# Tuning a nanobody against a PadR transcription regulator

The site considered here asks a binder to handle two kinds of chemistry. Its helices display tyrosines and methionines among charged side chains, while the neighboring strands offer arginines, glutamines and backbone hydrogen-bonding groups. A binder must cover the nonpolar surface while compensating the polar groups it takes out of water.

The target is a PadR N-terminal domain-containing transcription regulator from Thermoplasmatales, and the binder is a nanobody. Every structure and binding effect described here comes from computation rather than experiment.

Target sequence: MLKPLILRILQGKPMHGYEIMKEISMRTDGLWRPTAGSIYPALSSLDEEGYIERKEMNQGNRIRQVYMITDSGREAMKDVDILSSDWIEGLKKLSRLW

Starting nanobody: QVQLVESGGGLVQAGGSLRLSCAASGFTSDDVIAHWYRQAPGKEREWVAAIELDNDETHYADSVKGRFTISRDNAKNTVYLQMNSLKPEDTAVYYCNVEEYDPSEGGFVYWGQGTQVTVSA

A model of the two together, with the target as the first chain:
Amino acid sequence: MLKPLILRILQGKPMHGYEIMKEISMRTDGLWRPTAGSIYPALSSLDEEGYIERKEMNQGNRIRQVYMITDSGREAMKDVDILSSDWIEGLKKLSRLW
Amino acid sequence: QVQLVESGGGLVQAGGSLRLSCAASGFTSDDVIAHWYRQAPGKEREWVAAIELDNDETHYADSVKGRFTISRDNAKNTVYLQMNSLKPEDTAVYYCNVEEYDPSEGGFVYWGQGTQVTVSA
């Protein structure tokens, strides 16, 4: 469940890992607040599968990093109906069963 | 300017312990997550542990749960990885990684140079 949600979020724009955590909390009205312990293994798995990639860019003396969905990741999401009106409600329902 | 310096690596026999340190300076935000990653020869970099600096929540990969402890000393701006019950498969270069998020400037990542840990049978 977490991996499809990450991909859905990244379809909107590239994001830093901490931003992804906050975005999930916001979209689920605080019902699901993922931790670093769930997000970073999921990001590592998605990267290994070729569905996302890390992009590092210089900004002055600092390195800005975001995760970006790949074409393979977008193709994988065609088989998942996350655009349905019930997708977020379905996720909330599953989180309540846990 | 943000700098990360790891130390504490070395050679240790299986069953032994090491404590890695990551001295971190120059952060301007409270939204900071510190991580340890490791990379064994010929393998991809593996996430090991994380600590969220705003609430001290800690998280671990399954392969190290119960043996490794991540912690920090806010007064010294230092993150630690206490590694107990070490196994030969823990042999790797260990990297300190920090992610910082600033709502006005965005998200930034910092990597240390790494410290070698070698666990002999």
């Amino acid at each position: 469940m977490l991996k499809p949600l990450i991909l859905r979020i990244l379809q909107g724009k590239p994001m830093h890992g901490y931003e992804i955590m906050k975005e999930i909390s916001m979209r689920t009205d605080g019902l699901w607040r993922p931790t670093a312990g769930s997000i970073y293994p999921a990001l590592s798995s998605l990267d290994e599968e070729g569905y996302i990639e890390r992009k590092e860019m210089n900004q002055g003396n600092r390195i800005r990093q975001v995760y970006m969905i790949t074409d393979s990741g977008r193709e994988a999401m065609k088989d998942v109906d996350i655009l349905s009106s019930d997708w977020i409600e379905g996720l909330k329902k599953l989180s309540r069963l846990w | 300017q943000v700098q990360l310096v790891e130390s504490g690596g070395g050679l240790v026999q299986a069953g032994g312990s090491l404590r890695l340190s990551c001295a971190a300076s120059g952060f301007t935000s409270d939204d900071v997550i510190a991580h340890w990653y490791r990379q064994a020869p010929g393998k991809e970099r593996e996430w090991v542990a994380a600590i969220e600096l705003d609430n001290d929540e800690t998280h671990y990969a399954d392969s190290v749960k119960g043996r490794f402890t991540i912690s920090r000393d806010n007064a010294k701006n230092t993150v630690y990885l206490q590694m107990n019950s070490l196994k030969p498969e823990d042999t790797a270069v260990y990297y300190c990684n920090v992610e910082e998020y600033d709502p006005s400037e965005g998200g930034f990542v910092y990597w240390g140079q790494g410290t070698q840990v070698t666990v002999s049978a």

Residues are numbered sequentially along each chain, not by an antibody scheme. Target residues are always labeled as such, and all others belong to the binder.

In the starting model, CDR1 meets target Y18, M21, K22 and Y40, while framework W47 and CDR2 H59 cover the stretch around target G37. CDR3 reaches from target H16 to the strand bearing target R62 and R64. Each candidate is built from the current lead, initially this design, and compared with it.

## 1. E57Y+E105P

The predicted effect of E57Y+E105P is neutral. Position 57 in CDR2 has no stable contact with either side chain. In CDR3, proline gives up the salt bridge to target R62 but keeps the backbone hydrogen bond to target R64. A new salt bridge from D102 to target R64 may offset the loss. Neither substitution is kept.

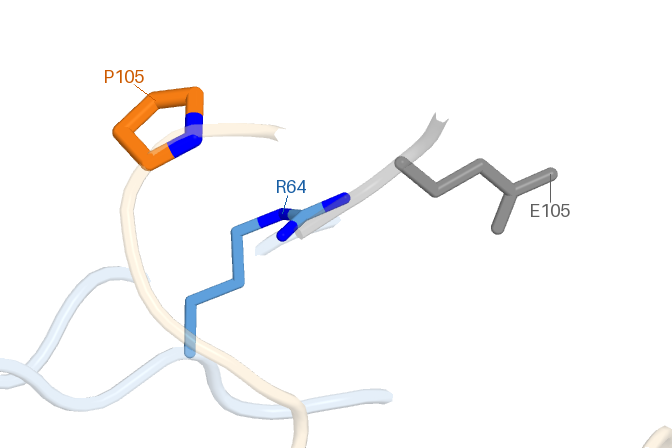
E105P beside target R64, with the old binder laid onto the new pose, the old side chain gray, the new one orange and the target blue. These views use one predicted model apiece and draw its polar contacts as dashes; some don't hold up in repeat predictions, and the text doesn't count them.

## 2. V109G

With V109G, the nanobody is expected to be a stronger binder, and it becomes the current lead. Valine in CDR3 lies against target I63 and Q65 and pairs with the backbone of target I63, whereas glycine only grazes target H16. Hydrogen bonds appear elsewhere, however: H35 to target Y40, E99 to the backbone of target Y18, and the G107 backbone to target E19. Glycine's flexibility may let the loop settle more favorably.

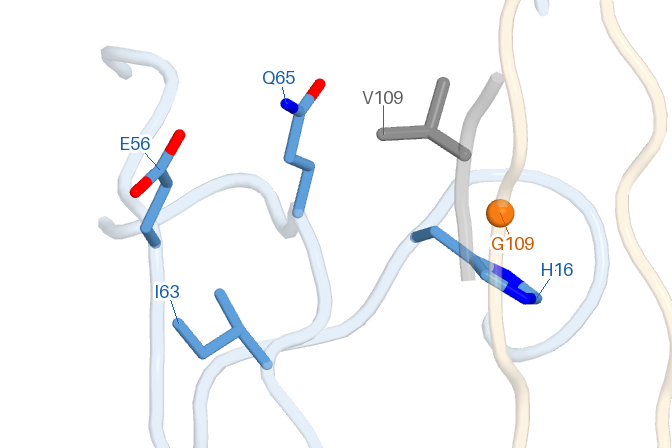
V109G with target H16, E56, I63 and Q65.

## 3. G107S+Y110W

G107S+Y110W has a negative predicted effect and is discarded. Serine preserves the backbone hydrogen bonds to target E19 and R64 and adds contact with target H16 and E19. Tryptophan loses the hydrogen bond from Y110 to target R62, and E44 comes near the like-charged target D47. The cost cannot be assigned to either CDR3 substitution alone.

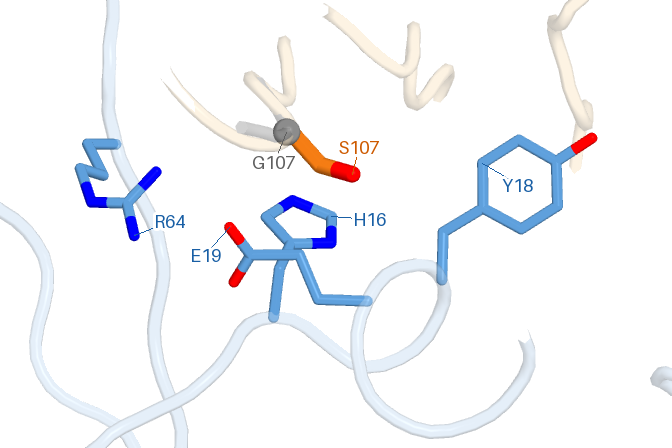
G107S with target H16, Y18, E19 and R64.

## 4. D31W

Predicted binding is essentially unchanged by D31W, so the current lead stands. The CDR1 aspartate forms a salt bridge with target K22 and a hydrogen bond with target Y18, while tryptophan finds no lasting partner. Several hydrogen bonds elsewhere also disappear. New packing, of V32 on target Y18 and I33 on target Y40, may compensate.

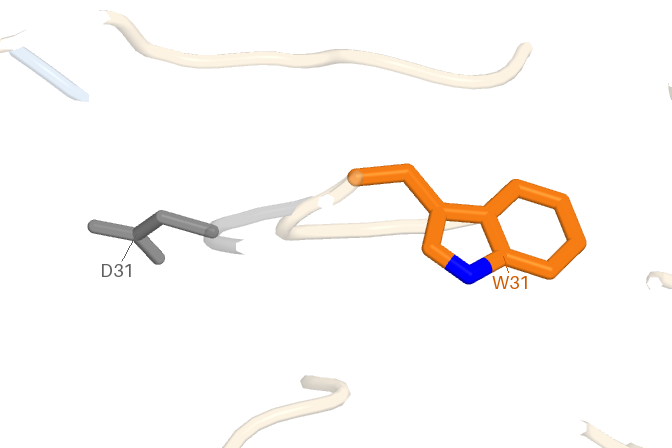
D31W with the old binder laid onto the new pose and no target residue near enough to draw.

## 5. D31E+F108Y

The D31E+F108Y candidate is expected to be a weaker binder and is dropped. Glutamate retains the salt bridge to target K22 but loses the hydrogen bond to target Y18. Tyrosine keeps the ring's packing along the strands and adds a hydrogen bond to target Q59. Meanwhile, H35 loses its bond to target Y40, and E99 its bond to the target Y18 backbone. These losses may outweigh the gain.

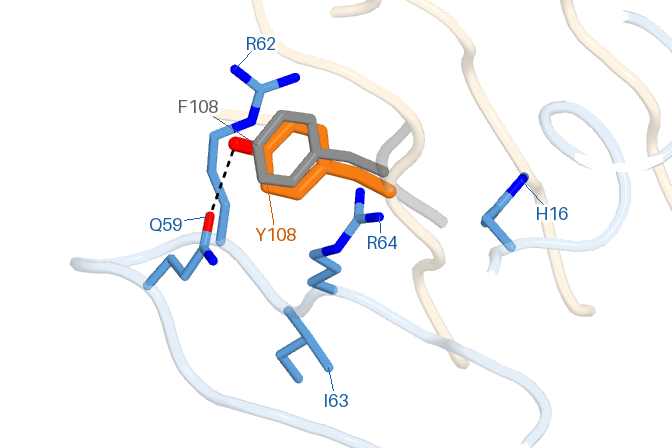
F108Y with target H16, Q59, R62, I63 and R64.

## 6. E99H+E105Q

For E99H+E105Q the predicted effect is strongly negative, and the pair is rejected. In the current lead, E99 sits among target H16, Y18 and Y40, hydrogen bonding to the latter two, while E105 pairs with target R62. The altered nanobody cannot be placed reliably on the target, so its contacts are unknown, and this candidate alone cannot separate the two substitutions.

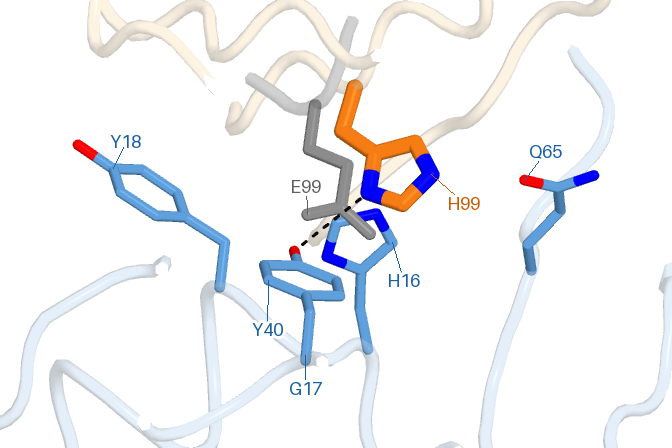
E99H with target H16, G17, Y18, Y40 and Q65.

## 7. E100L+F108D

The predicted effect of E100L+F108D is positive, and both substitutions enter the current lead. The salt bridge to target R62 moves from position 100 to position 108, replacing the phenyl ring's packing against target Q59, R62 and R64. L100 makes a backbone hydrogen bond to target H16, while Y110 loses its bond to target R62. A carboxylate plausibly suits this arginine-rich surface better than a ring, although leucine may also contribute.

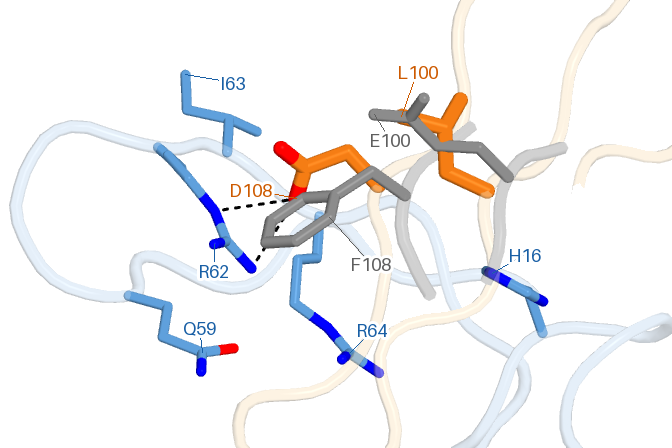
F108D and E100L with target H16, Q59, R62, I63 and R64.

## 8. D31H

D31H is expected to give a much weaker binder, so aspartate stays. Histidine rests against target Y18 but makes neither the hydrogen bond to it nor the salt bridge to target K22. A mostly neutral imidazole is probably a poor replacement for a carboxylate beside lysine. R45 also approaches target R54, which may add repulsion.

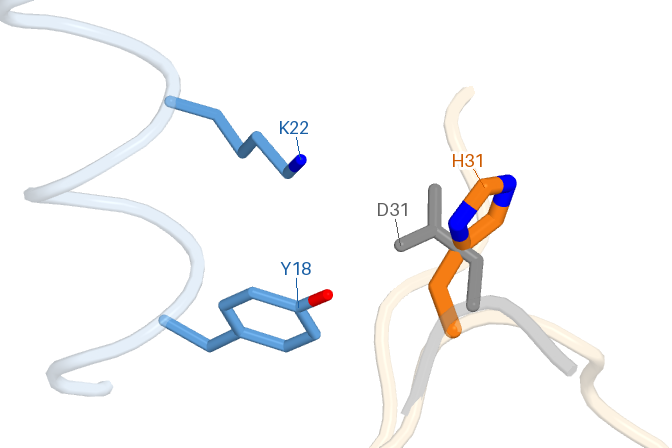
D31H with target Y18 and K22.

## 9. E99Q

E99Q has a strongly negative predicted effect and is not retained. Glutamate accepts hydrogen bonds from the target Y18 backbone and from target Y40; with glutamine, no dependable binding arrangement emerges. Because the two side chains are nearly the same size, the site appears to need the carboxylate itself. Its loss could also explain candidate 6.

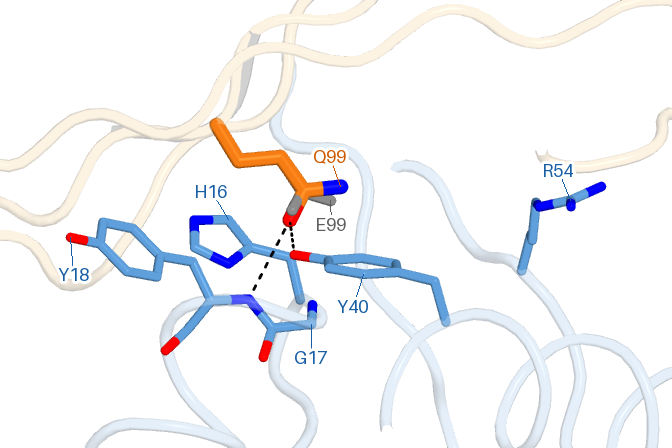
E99Q with target H16, G17, Y18, Y40 and R54.

## 10. G107I

A much weaker binder is expected from G107I, and glycine remains. The G107 backbone links target E19 and R64 through hydrogen bonds, whereas the isoleucine variant yields no trustworthy model of the complex. A bulky, branched side chain may crowd this spot or disfavor the backbone shape those bonds require.

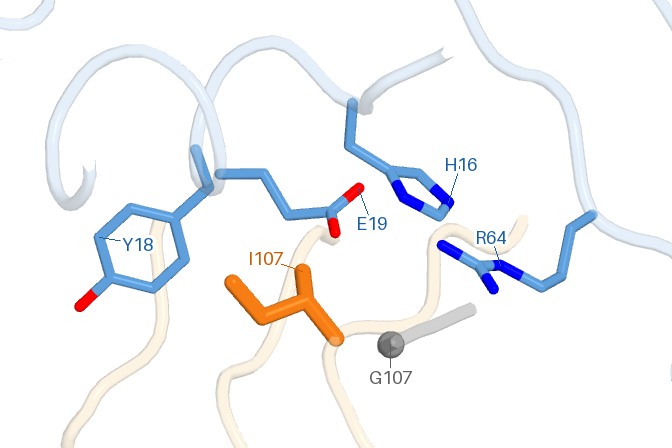
G107I with target H16, Y18, E19 and R64.

## 11. I33F

The predicted effect of I33F is strongly negative, so it is set aside. Isoleucine in CDR1 touches target Y18, and phenylalanine reaches further, to target M21, A36 and Y40. Yet D31 loses its bonds to target Y18 and K22, and H35 its hydrogen bond to target Y40. The ring seems to gain packing by displacing its polar neighbors.

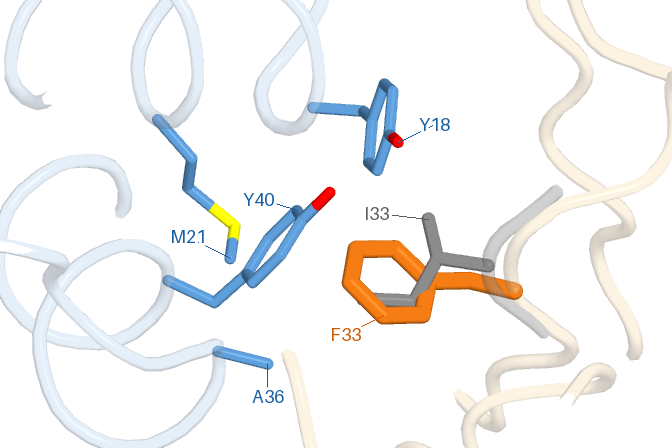
I33F with target Y18, M21, A36 and Y40.

## 12. E105D

E105D leaves predicted binding about where it was and is not adopted. In the current lead, E105 no longer has a persistent contact. Aspartate adds a backbone hydrogen bond to target R64, and G106 gains one to target H16, but G107 loses its own to target E19. The exchanges appear to balance.

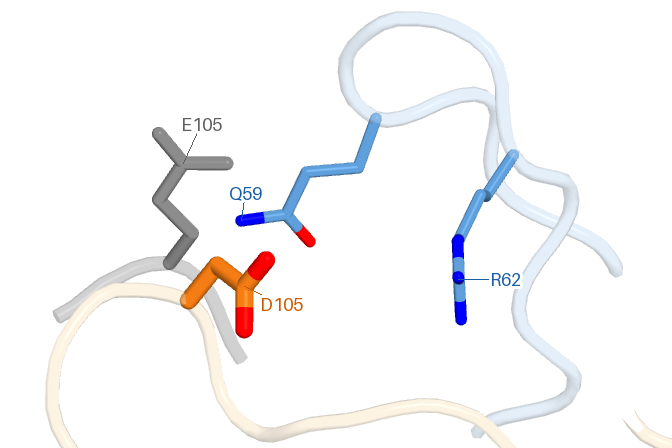
E105D with target Q59 and R62.

## 13. Y101S

With Y101S, the nanobody is expected to be a far weaker binder, and tyrosine is kept. This CDR3 ring spans target Y18, E19 and K22, while serine reaches only the first. The hydrogen bonds from H35 to target Y40 and from E99 to the target Y18 backbone also vanish. The ring probably both covers the helix and steadies nearby contacts.

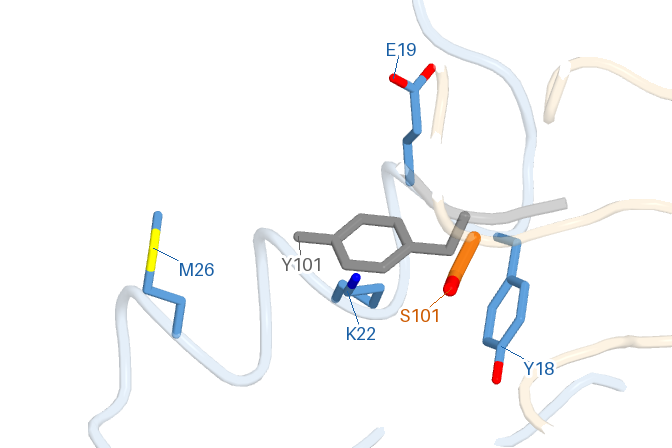
Y101S with target Y18, E19, K22 and M26.

## 14. D31W

Applied to a lead that now carries E100L+F108D, D31W has a negative predicted effect and is rejected. Tryptophan again forfeits the bonds to target Y18 and K22. This time L100 also loses its backbone bond to target H16, and R45 nears target R54. The contrast with candidate 4 suggests that the cost of a substitution depends on the rest of the interface.

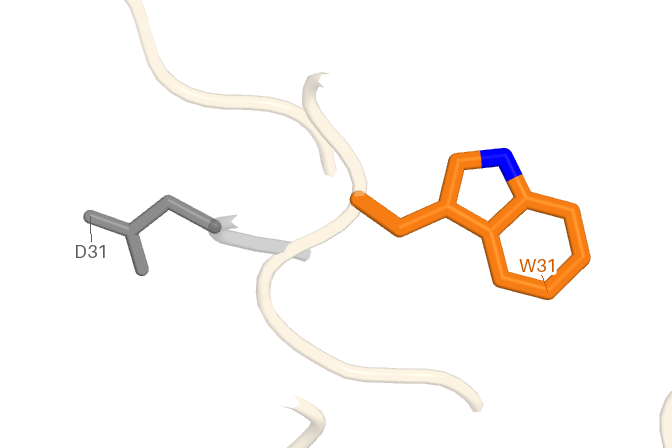
D31W after overlaying the old binder on the new pose, with no target residue within drawing range.

## 15. I33V

I33V is expected to make a weaker binder, so isoleucine stays. Valine still touches target Y18, and E52 takes over from W47 in contacting target A36. These shifts do not clearly explain the decline. Together with I33F, the result suggests a narrow size preference at this position.

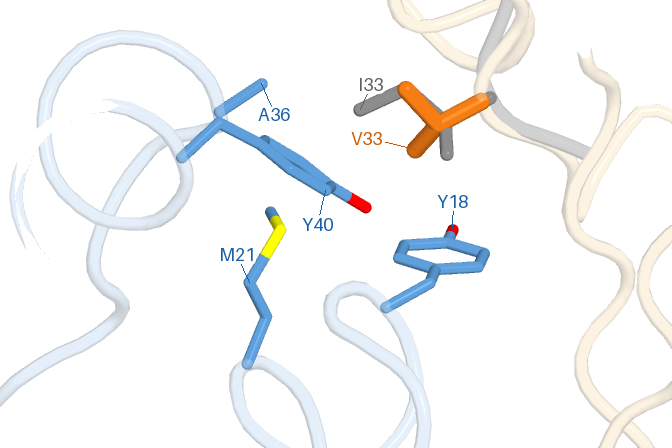
I33V with target Y18, M21, A36 and Y40.

## 16. E105Q

On its own, E105Q has a neutral predicted effect, and the current lead is unchanged. Where glutamate has no stable partner, glutamine makes backbone hydrogen bonds to target Q59 and R62, without evident benefit. This tolerance further implicates E99H in the outcome of candidate 6.

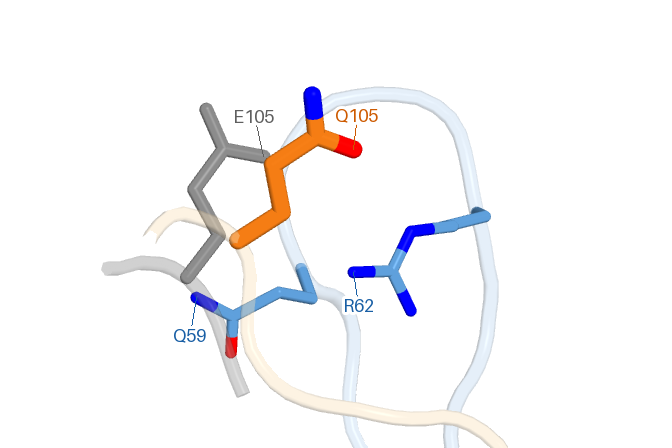
E105Q with target Q59 and R62.

## 17. D108Y

For D108Y the predicted effect is strongly negative, and aspartate is retained. Tyrosine restores aromatic packing against target Q59, R62 and R64 but removes the salt bridge to target R62. With leucine at position 100, the earlier acidic partner is absent too. Charge pairing appears more valuable here than surface coverage, supporting a role for F108D in candidate 7.

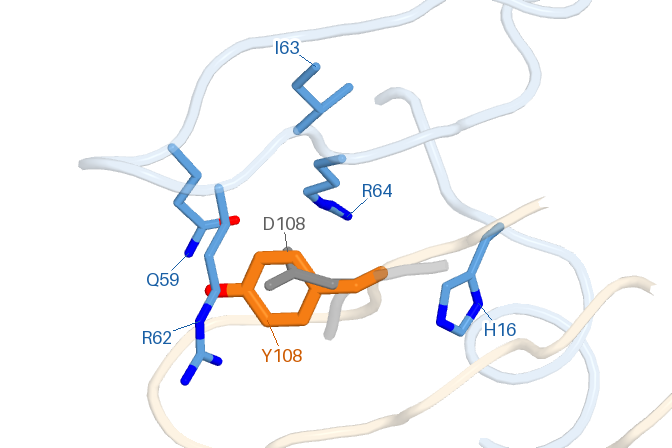
D108Y with target H16, Q59, R62, I63 and R64.

## 18. G109T

G109T is expected to give a stronger binder and joins the current lead. Glycine only brushes target H16 and Q65, whereas threonine lies against both, restores backbone pairing with target I63 and hydrogen bonds to the target Q65 backbone. E105 also gains a backbone bond to target R62. Threonine resembles the original valine in shape, so its hydroxyl may explain why it improves on glycine when valine does not, although the surrounding loop has changed as well.

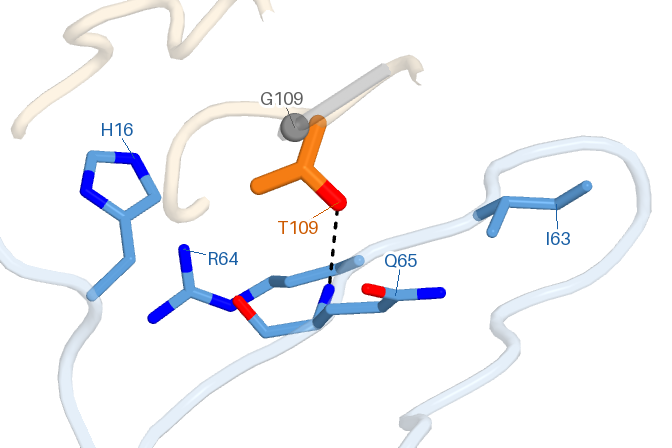
G109T with target H16, I63, R64 and Q65.

## 19. G106Q+G107Y

The predicted effect of G106Q+G107Y is strongly negative, and neither is kept. The glycines make backbone hydrogen bonds to target R62, E19 and R64. These give way to glancing contacts from glutamine and packing of tyrosine on target R62, which also loses its salt bridge with E105. The result agrees with G107I, but the share of G106Q is unknown.

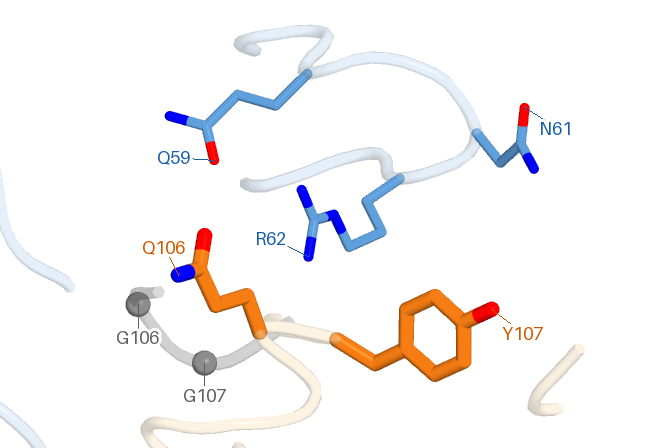
G107Y and G106Q with target Q59, N61 and R62, the old binder laid onto the new pose.

## The resulting design

Candidate 18 is the best overall. It differs from the start by E100L+F108D+V109T and is expected to be a much stronger binder, with a confidently modelled interface.

Final nanobody: QVQLVESGGGLVQAGGSLRLSCAASGFTSDDVIAHWYRQAPGKEREWVAAIELDNDETHYADSVKGRFTISRDNAKNTVYLQMNSLKPEDTAVYYCNVELYDPSEGGDTYWGQGTQVTVSA

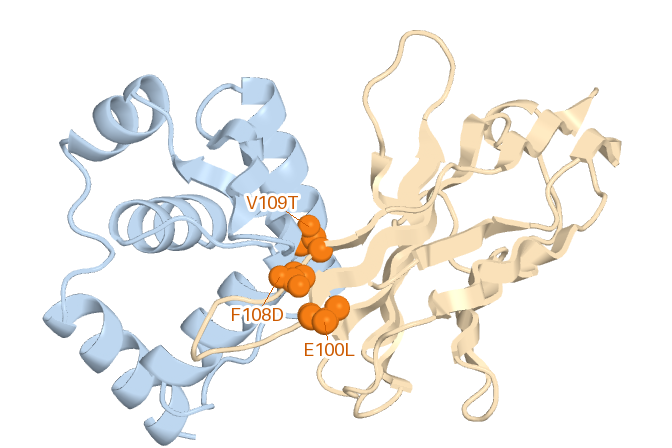
The whole final complex, with the target pale blue, the binder pale orange and side chains that differ from the start as orange spheres.

## What this target wants from a binder

Against the helices, the predictions favor a carboxylate at position 99 to engage the target Y18 backbone and target Y40, an aromatic ring at 101, and isoleucine at 33. Aspartate at 31, paired with target K22, is preferred in the later leads. H35, W47 and H59 cover the surface from target T35 to P41, and E52 and E57 pair with target R33 in the final model, though none of these is tested alone.

Along the strands, the predictions favor polar complementarity: aspartate at 108 for target R62, threonine at 109 for the backbone of target I63 and Q65, and glycine at 107 to link target E19 and R64. Position 105 is comparatively tolerant.

They disfavor neutralizing E99, shrinking Y101, resizing I33, adding bulk at 107, and exchanging the acids at 31 or 108 for rings. On this surface, extra packing is generally not predicted to repay the loss of well-placed salt bridges and hydrogen bonds.